The starting design is a minibinder of 64 residues, and its target is a glycosyltransferase family 2 protein from Streptomyces, possibly one domain of it. No laboratory measurements enter here: structures and binding outcomes alike are computed predictions.

Target sequence: MTPPDTPAHTATGTADPVHRAAGAEVSYAVVIPTLGRPCLKDCLRALAEAGEPWPDQVVLVDDRPEPGEPLPLEAAGPLQDRIRTTATGGRGPAAARNAGLAAVGTPWVVFLDDDVRVTPDWSRRLTADLAAADVRTGGVQGRLHVPLDAGRRHTDWERGTAGLEGAAWATADMAYRSAALRDVGGFDERFP
Starting design: MKRLTVRGKFKGDRVFATFEAEDSDSDDPFTVEVEEDGDERTLTVTAPPREGIPVFEEALRAVR

In silico complex, binder last:
Amino acid sequence: MTPPDTPAHTATGTADPVHRAAGAEVSYAVVIPTLGRPCLKDCLRALAEAGEPWPDQVVLVDDRPEPGEPLPLEAAGPLQDRIRTTATGGRGPAAARNAGLAAVGTPWVVFLDDDVRVTPDWSRRLTADLAAADVRTGGVQGRLHVPLDAGRRHTDWERGTAGLEGAAWATADMAYRSAALRDVGGFDERFP
Amino acid sequence: MKRLTVRGKFKGDRVFATFEAEDSDSDDPFTVEVEEDGDERTLTVTAPPREGIPVFEEALRAVR
Repeated sequence: MTPPDTPAHTATGTADPVHRAAGAEVSYAVVIPTLGRPCLKDCLRALAEAGEPWPDQVVLVDDRPEPGEPLPLEAAGPLQDRIRTTATGGRGPAAARNAGLAAVGTPWVVFLDDDVRVTPDWSRRLTADLAAADVRTGGVQGRLHVPLDAGRRHTDWERGTAGLEGAAWATADMAYRSAALRDVGGFDERFP
Repeated sequence: MKRLTVRGKFKGDRVFATFEAEDSDSDDPFTVEVEEDGDERTLTVTAPPREGIPVFEEALRAVR
């Protein structure tokens, strides 16, 4: 927390409450619903290895119906200091996303599936796209990788055991302006 | 009740979406429209608010 005793970081005494400090970097959170599958380690490792600008918050939402082994936060290396976990107990992906959104304090939020491995330049590309979004933009989707067998759905394990490189997995979900997502009511928890 | 319009504009491999929530007493079914004008592609989804974002994400997956 920066004290408001100087004008260098916050608008001290100003009545412009909707303004953010000029020149601030894009601040975003990453919400990751998870069932604790082994792929989560690769997801967290890839996120950490994408480098700066890192998310200011990572919210892991443990949606396992019953408690399991501790989630492998250490796979995120230094990024683990920004990880917060919460649990939804098997309420489904929409409820898990909403629980994660409730913990977000950043202007932007990105939802990643726990089997997504972002690319090494993901953080720089994401933040550049977020910075380029105009004030009316409520969502940004990054690069989408084509599934190897779009005509037939295979388990994630079959794709992983086939020795596929990480780029075949990288699918960016939407990044949302947190206020815009809240204004529309988040995700409908009735969807499976 | 609100109705949500999500309009996604494609720019290269990126999509930038705007959300507009409108008050409505209509239960109209959702719509999905794709417009292409030269190099510009736009995906527009309108739906009841609880369905708007999931429908948009599903449609986006199908279009990309």

How does this design sit? Its strand 2 lies along a target strand, with A17 and V15 making backbone hydrogen bonds to the target's G138, G139 and Q141. On one side of that strand, F19 reaches the target's G138, Y176, A180 and V184, while F16 rests on A133, T137 and V140. Charge helps at the strand's start, where D13 pairs with the target's R143 and R14 with its D129. Helix 1 adds I53 against the target's Y176 and F187, E57 hydrogen-bonded to Y176, and L60 against Q141. Near the end of the chain, R64 hydrogen-bonds to Q141 and to the backbone of G142. Each step below changes the current lead, and you can try to guess the answer before reading on.

Does the A17F variant still hold onto the target as well as before? Yes, just as well, by prediction, so the starting design stays the current lead. A17 is in the middle of strand 2, packed on the target's G139. F17 keeps the backbone bonds and also touches V140, M174 and Y176. The larger aromatic surface apparently brings no net gain, and the contacts don't show what offsets it.

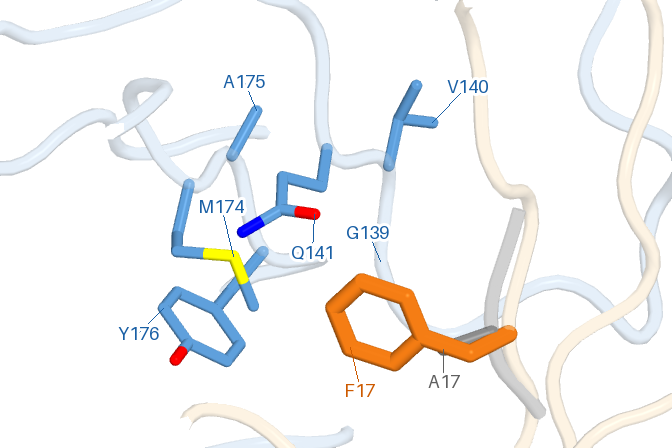
A17F in close-up, with the old side chain gray, the new one orange, and the target's G139, V140, Q141, M174, A175 and Y176 blue. Throughout, dashed lines are the polar contacts of just the one model drawn; the text counts only contacts that most of the models share.

How does the variant with D13K, R14E and R64W compare with the current lead in its affinity for the target? It is predicted to fall far short, and the lead is kept. D13 and R14 form salt bridges with the target's R143 and D129, and R64 hydrogen-bonds to Q141. With all three changed, the model finds no dependable placement for the binder. A likely reason is that K13 and E14 put like charges opposite R143 and D129, though the share owed to R64W is unknown.

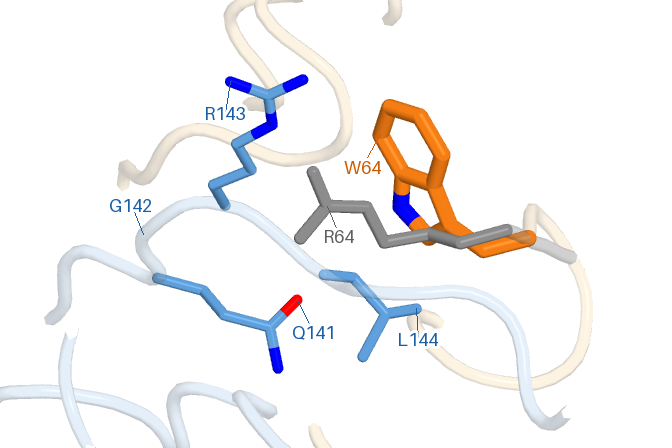
R64W, with the variant laid onto the earlier design's pose, near the target's Q141, G142, R143 and L144.

With L4I, E57V and L60Y together, is binding to the target tightened or loosened? Loosened, and by a wide margin in the prediction; the lead is unchanged. In the lead, L4 on strand 1 touches the target's V184, E57 hydrogen-bonds to Y176, and L60 lies on Q141. The variant gives no reliable pose in which to see replacements for these. Valine cannot make E57's side-chain hydrogen bond, which may contribute, but the three effects can't be separated here.

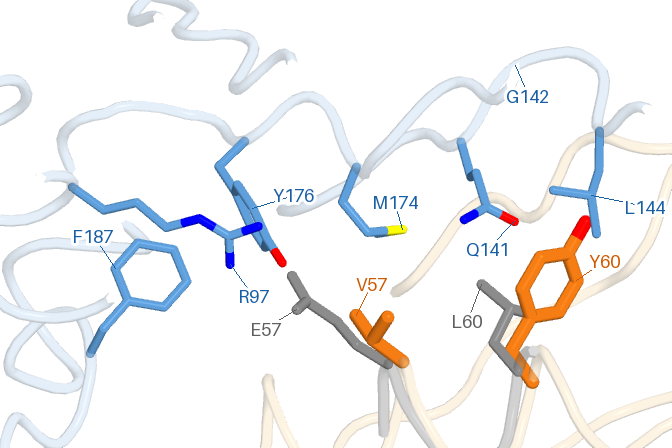
E57V and L60Y, with the variant laid onto the earlier design's pose, near the target's R97, Q141, G142, L144, M174, Y176 and F187.

Is the combination E51D, F56W and R64I a neutral change as far as binding goes? No, it's predicted to be detrimental, and the lead stays put. The whole binder shifts on the target. D51 no longer packs on F191 and sits near the like-charged D188, W56 finds no lasting contact, and I64 rests on W169. Isoleucine's side chain cannot hydrogen-bond as R64 did to Q141 and the G142 backbone, which probably costs something.

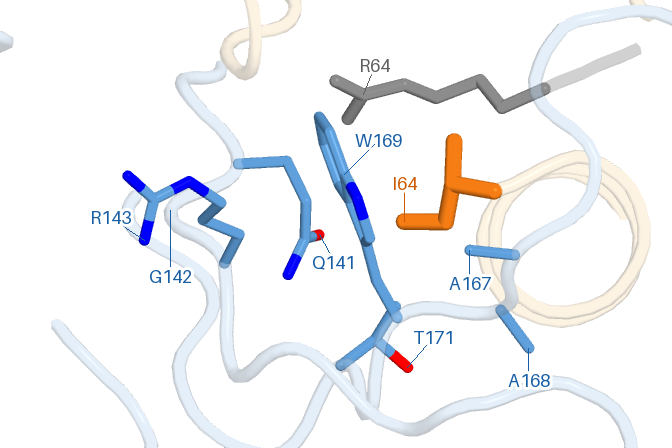
R64I beside the target's Q141, G142, R143, A167, A168, W169 and T171.

Can P49L be regarded as beneficial for engagement of the target? Yes, the prediction says it is beneficial, and P49L is carried forward. P49 lies in the loop before helix 1 and only grazes the target's V184, whereas L49 packs against it. Neighboring R50 now hydrogen-bonds to the backbones of G185 and F187. A plausible reason is the added greasy contact between leucine and valine.

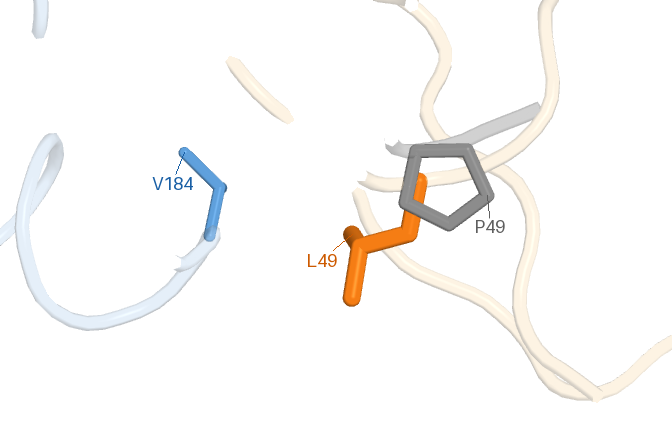
P49L beside the target's V184.

Does the A17S variant, built on that lead, still hold onto the target as well as before? Yes, and even better, by prediction; S17 joins L49 in the current lead. The backbone bonds to the target's G138 and G139 remain. The serine side chain adds hydrogen bonds to the backbone of G139 and to Q141, in place of alanine's packing on G139. Those polar contacts likely account for the gain, although D13 also exchanges its salt bridge with R143 for one with R125.

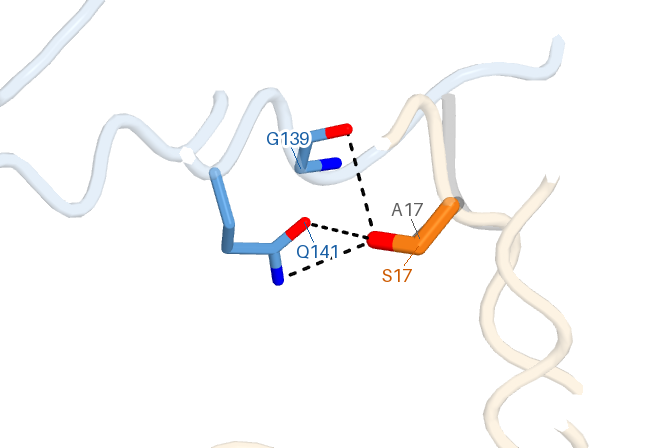
A17S beside the target's G139 and Q141.

How does the variant with L4F, L49I and L60M compare with the current lead in its affinity for the target? It is expected to fall far short, so none of the three is kept. Yet F4 and I49 both still touch the target's V184, and M60 reaches R143, T171 and M174 as well as Q141. R14, unchanged itself, loses its packing on L126 and V140. The listed contacts don't explain so large a drop, and more contacts evidently need not mean a better prediction.

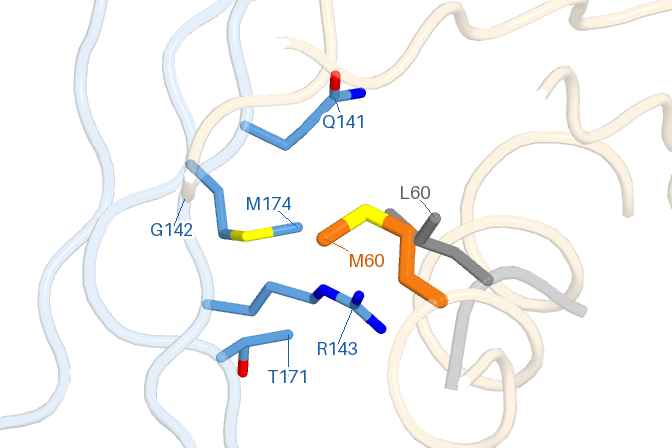
L60M beside the target's Q141, G142, R143, T171 and M174.

With V15L, is binding to the target tightened or loosened? Loosened, by a large predicted margin, and V15 stays in the lead. Position 15 is on strand 2, and its backbone bonds to the target's Q141 survive the change. What disappears is elsewhere: D13's salt bridge with R125 and F56's packing on Q141. Leucine's extra bulk may disturb the fit around the strand, but the contacts don't settle it.

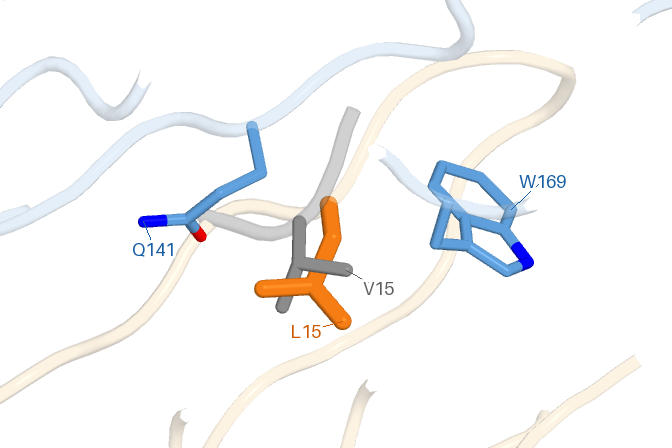
V15L beside the target's Q141 and W169.

Is the trio E51S, P54D and E58A a neutral change as far as binding goes? No, it's predicted to be beneficial, and all three are carried forward. E51 sits near the target's like-charged D188; S51 instead packs on D188 and F191. At the start of helix 1, P54 merely brushes F187 and D188, while D54 packs on both and on F191, and hydrogen-bonds to the backbone of D188. Position 58 has no lasting contact either way. Relieving the repulsion at 51 and gaining the bond at 54 may both help, but their shares are unknown.

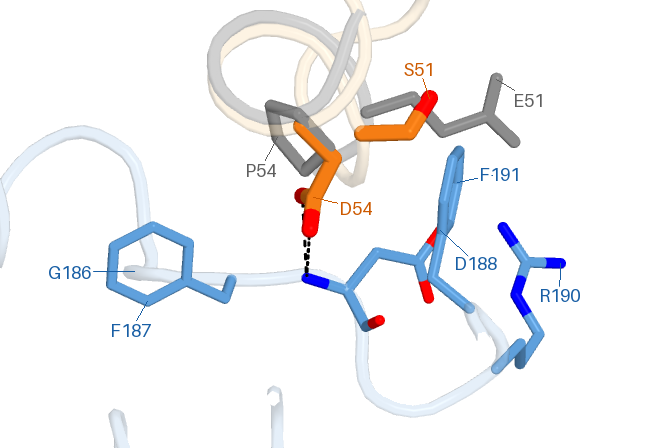
P54D and E51S beside the target's G186, F187, D188, R190 and F191.

Can F10Y, F16N and F19A together be regarded as beneficial for engagement of the target? No, they are predicted to be strongly detrimental, and the lead is kept. F10 touches the target's R143, F16 packs on D129, A133, T137 and V140, and F19 covers G138, Y176, A180 and V184. The variant's placement can't be trusted. Trading large aromatic surfaces for a polar side chain at 16 and a tiny one at 19 probably strips away greasy contact, though this step alone can't apportion the loss.

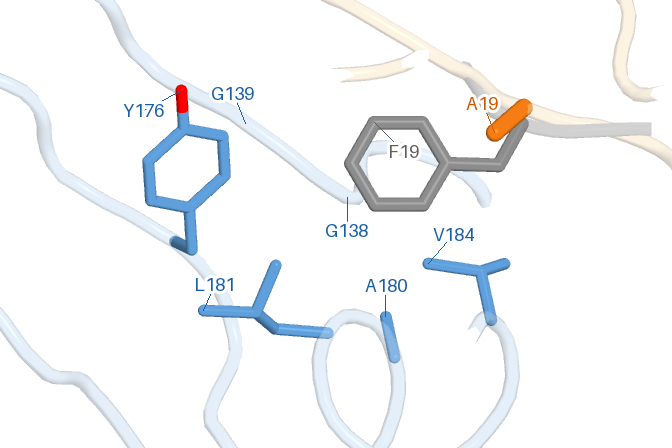
F19A, with the variant laid onto the earlier design's pose, near the target's G138, G139, Y176, A180, L181 and V184.

Does the F10Y variant, now on its own, still hold onto the target as well as before? Yes, just as well, by prediction; F10 remains in the lead. Y10 still packs on the target's R143 from strand 1, although L60 and the backbone of V63 lose their contacts with that arginine. Tyrosine keeps the aromatic ring, which may be why the swap is tolerated.

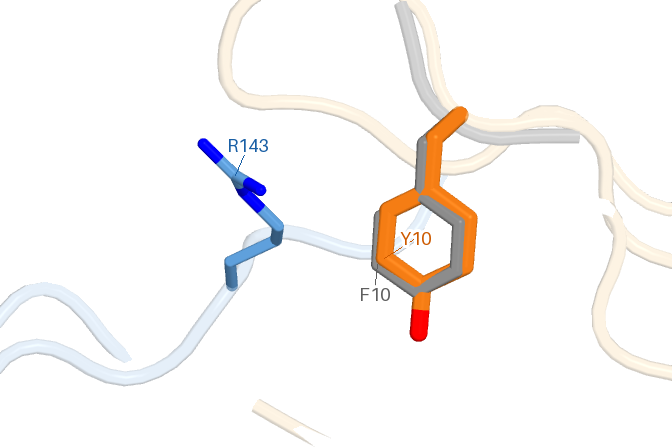
F10Y beside the target's R143.

How does the variant with S17A, I53V and R64K compare with the current lead in its affinity for the target? It is predicted to fall short, and the lead is unchanged. A17 returns to packing on the target's G139 without serine's side-chain hydrogen bonds. V53 keeps Y176, L181 and F187 but loses V184, and position 64 makes only glancing contact before and after. The lost polar contacts and the smaller side chain at 53 may both matter.

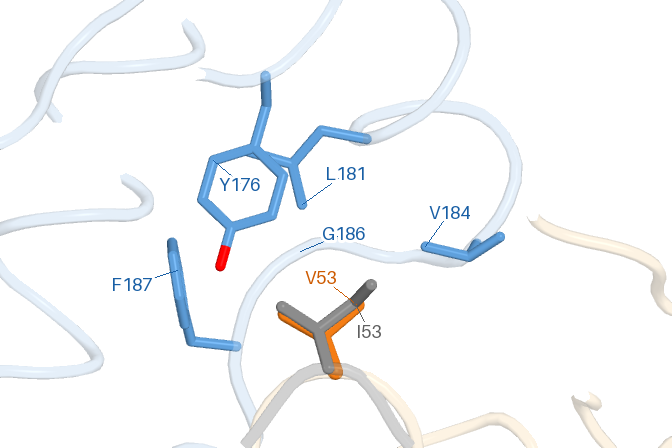
I53V beside the target's Y176, L181, V184, G186 and F187.

With L4I, F10V and R50Y, is binding to the target tightened or loosened? Loosened, and greatly so in the prediction; the lead stands. I4 still rests on the target's V184, but V10 loses its hold on R143. Y50 only skims V184, F187 and D188, where R50 had packed on D188 and R190 and paired with D188. Losing that charge pairing is a likely part of the cost.

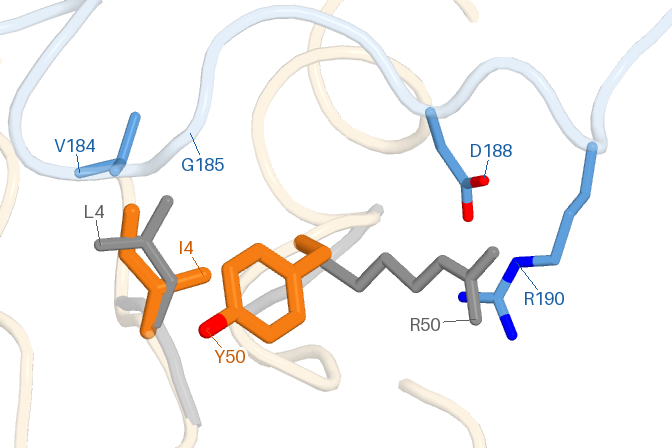
R50Y and L4I beside the target's V184, G185, D188 and R190.

Is I53N a neutral change as far as binding goes? No, it's predicted to be severely detrimental, and I53 is retained. In the lead, this helix 1 residue packs on the target's Y176, L181, V184 and F187. With N53, no trustworthy pose emerges. The likely reason is that a polar side chain suits this largely greasy pocket poorly.

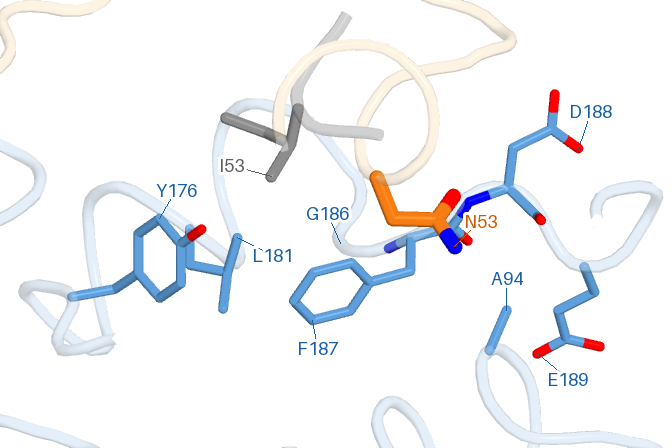
I53N, with the variant laid onto the earlier design's pose, near the target's A94, Y176, L181, G186, F187, D188 and E189.

Can L4I, by itself, be regarded as beneficial for engagement of the target? No, it is predicted to be inconsequential, and L4 stays. Both side chains pack on the target's V184, and nearby S51 swaps packing on D188 for a hydrogen bond to it. Leucine and isoleucine are alike in size and greasiness, which fits the result.

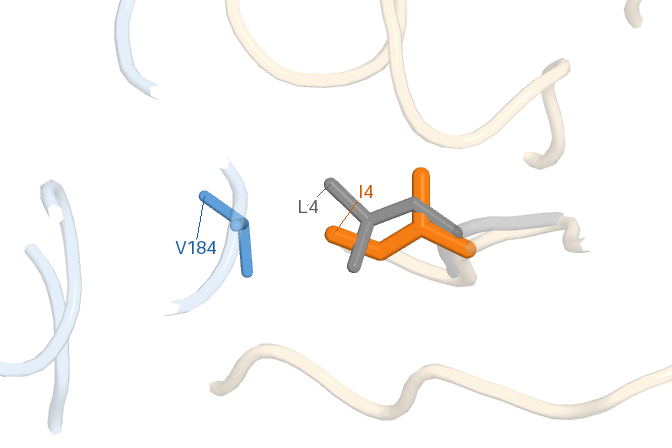
L4I beside the target's V184.

Does the variant with F19E, E57R and L60D still hold onto the target as well as before? No, it is predicted to hold on far less well, so the lead is kept. F19 covers the target's Y176, A180 and V184, E57 pairs with R97 and hydrogen-bonds to Y176, and L60 packs on Q141, R143 and M174. The variant has no dependable pose. Charge in place of F19's greasy ring, and R57 facing the like-charged R97, are both plausible causes.

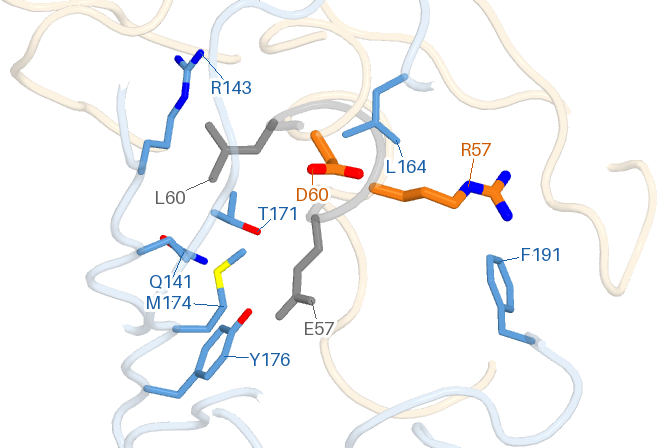
E57R and L60D, with the variant laid onto the earlier design's pose, near the target's Q141, R143, L164, T171, M174, Y176 and F191.

How does the variant with S17F, E57L and V63A compare with the current lead in its affinity for the target? It is predicted to fall far short, and the lead is unchanged. F17 touches the target's V140, M174 and Y176 but gives up serine's side-chain hydrogen bonds. L57 keeps only M174, losing R97 and Y176, and A63 loses a backbone hydrogen bond to R143. The lost polar contacts probably outweigh the added greasy ones, with no single change to blame.

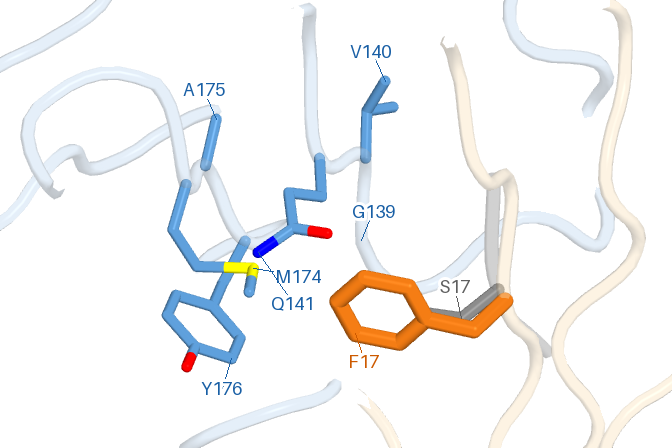
S17F beside the target's G139, V140, Q141, M174, A175 and Y176.

The best design overall is therefore the one carrying P49L, A17S, E51S, P54D and E58A, predicted to bind far better than the starting design.

Final design: MKRLTVRGKFKGDRVFSTFEAEDSDSDDPFTVEVEEDGDERTLTVTAPLRSGIDVFEAALRAVR

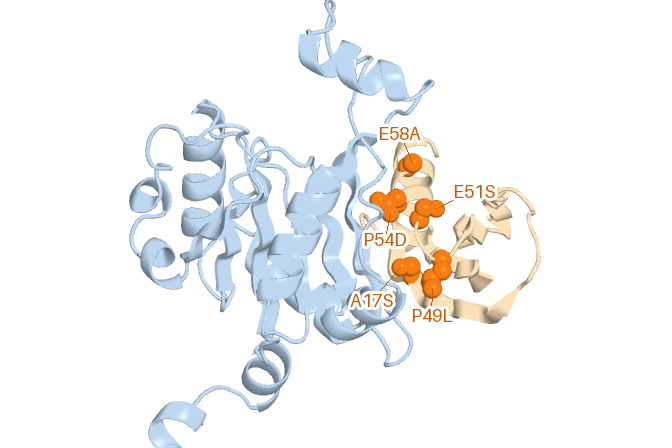
The whole final complex, with the target pale blue, the binder pale orange, and the side chains that differ from the start shown as orange spheres.

What does this target want from a binder? The predictions favor a strand paired with the target's G138 to Q141, with a small polar serine at 17; phenylalanine there matches alanine but doesn't improve on it. V15 is best left alone, since leucine alone is predicted to cost a great deal. Greasy side chains suit the patch around the target's Y176, L181, V184 and F187: isoleucine at 53, leucine at 49, leucine or isoleucine at 4, and most likely phenylalanine at 19. Asparagine at 53 is one to avoid. An aromatic ring at 10 serves well as phenylalanine or tyrosine.

Charges should answer the target's own. R14 faces D129 and D173, R50 faces D188, and E57 faces R97, so reversing or removing these charges looks risky, though each was changed only in company. Near D188 and F191, serine at 51 and aspartate at 54 are favored as a pair. Leucine at 60 also seems worth keeping, since every combination that replaces it is predicted to do far worse, but its own share remains unproven.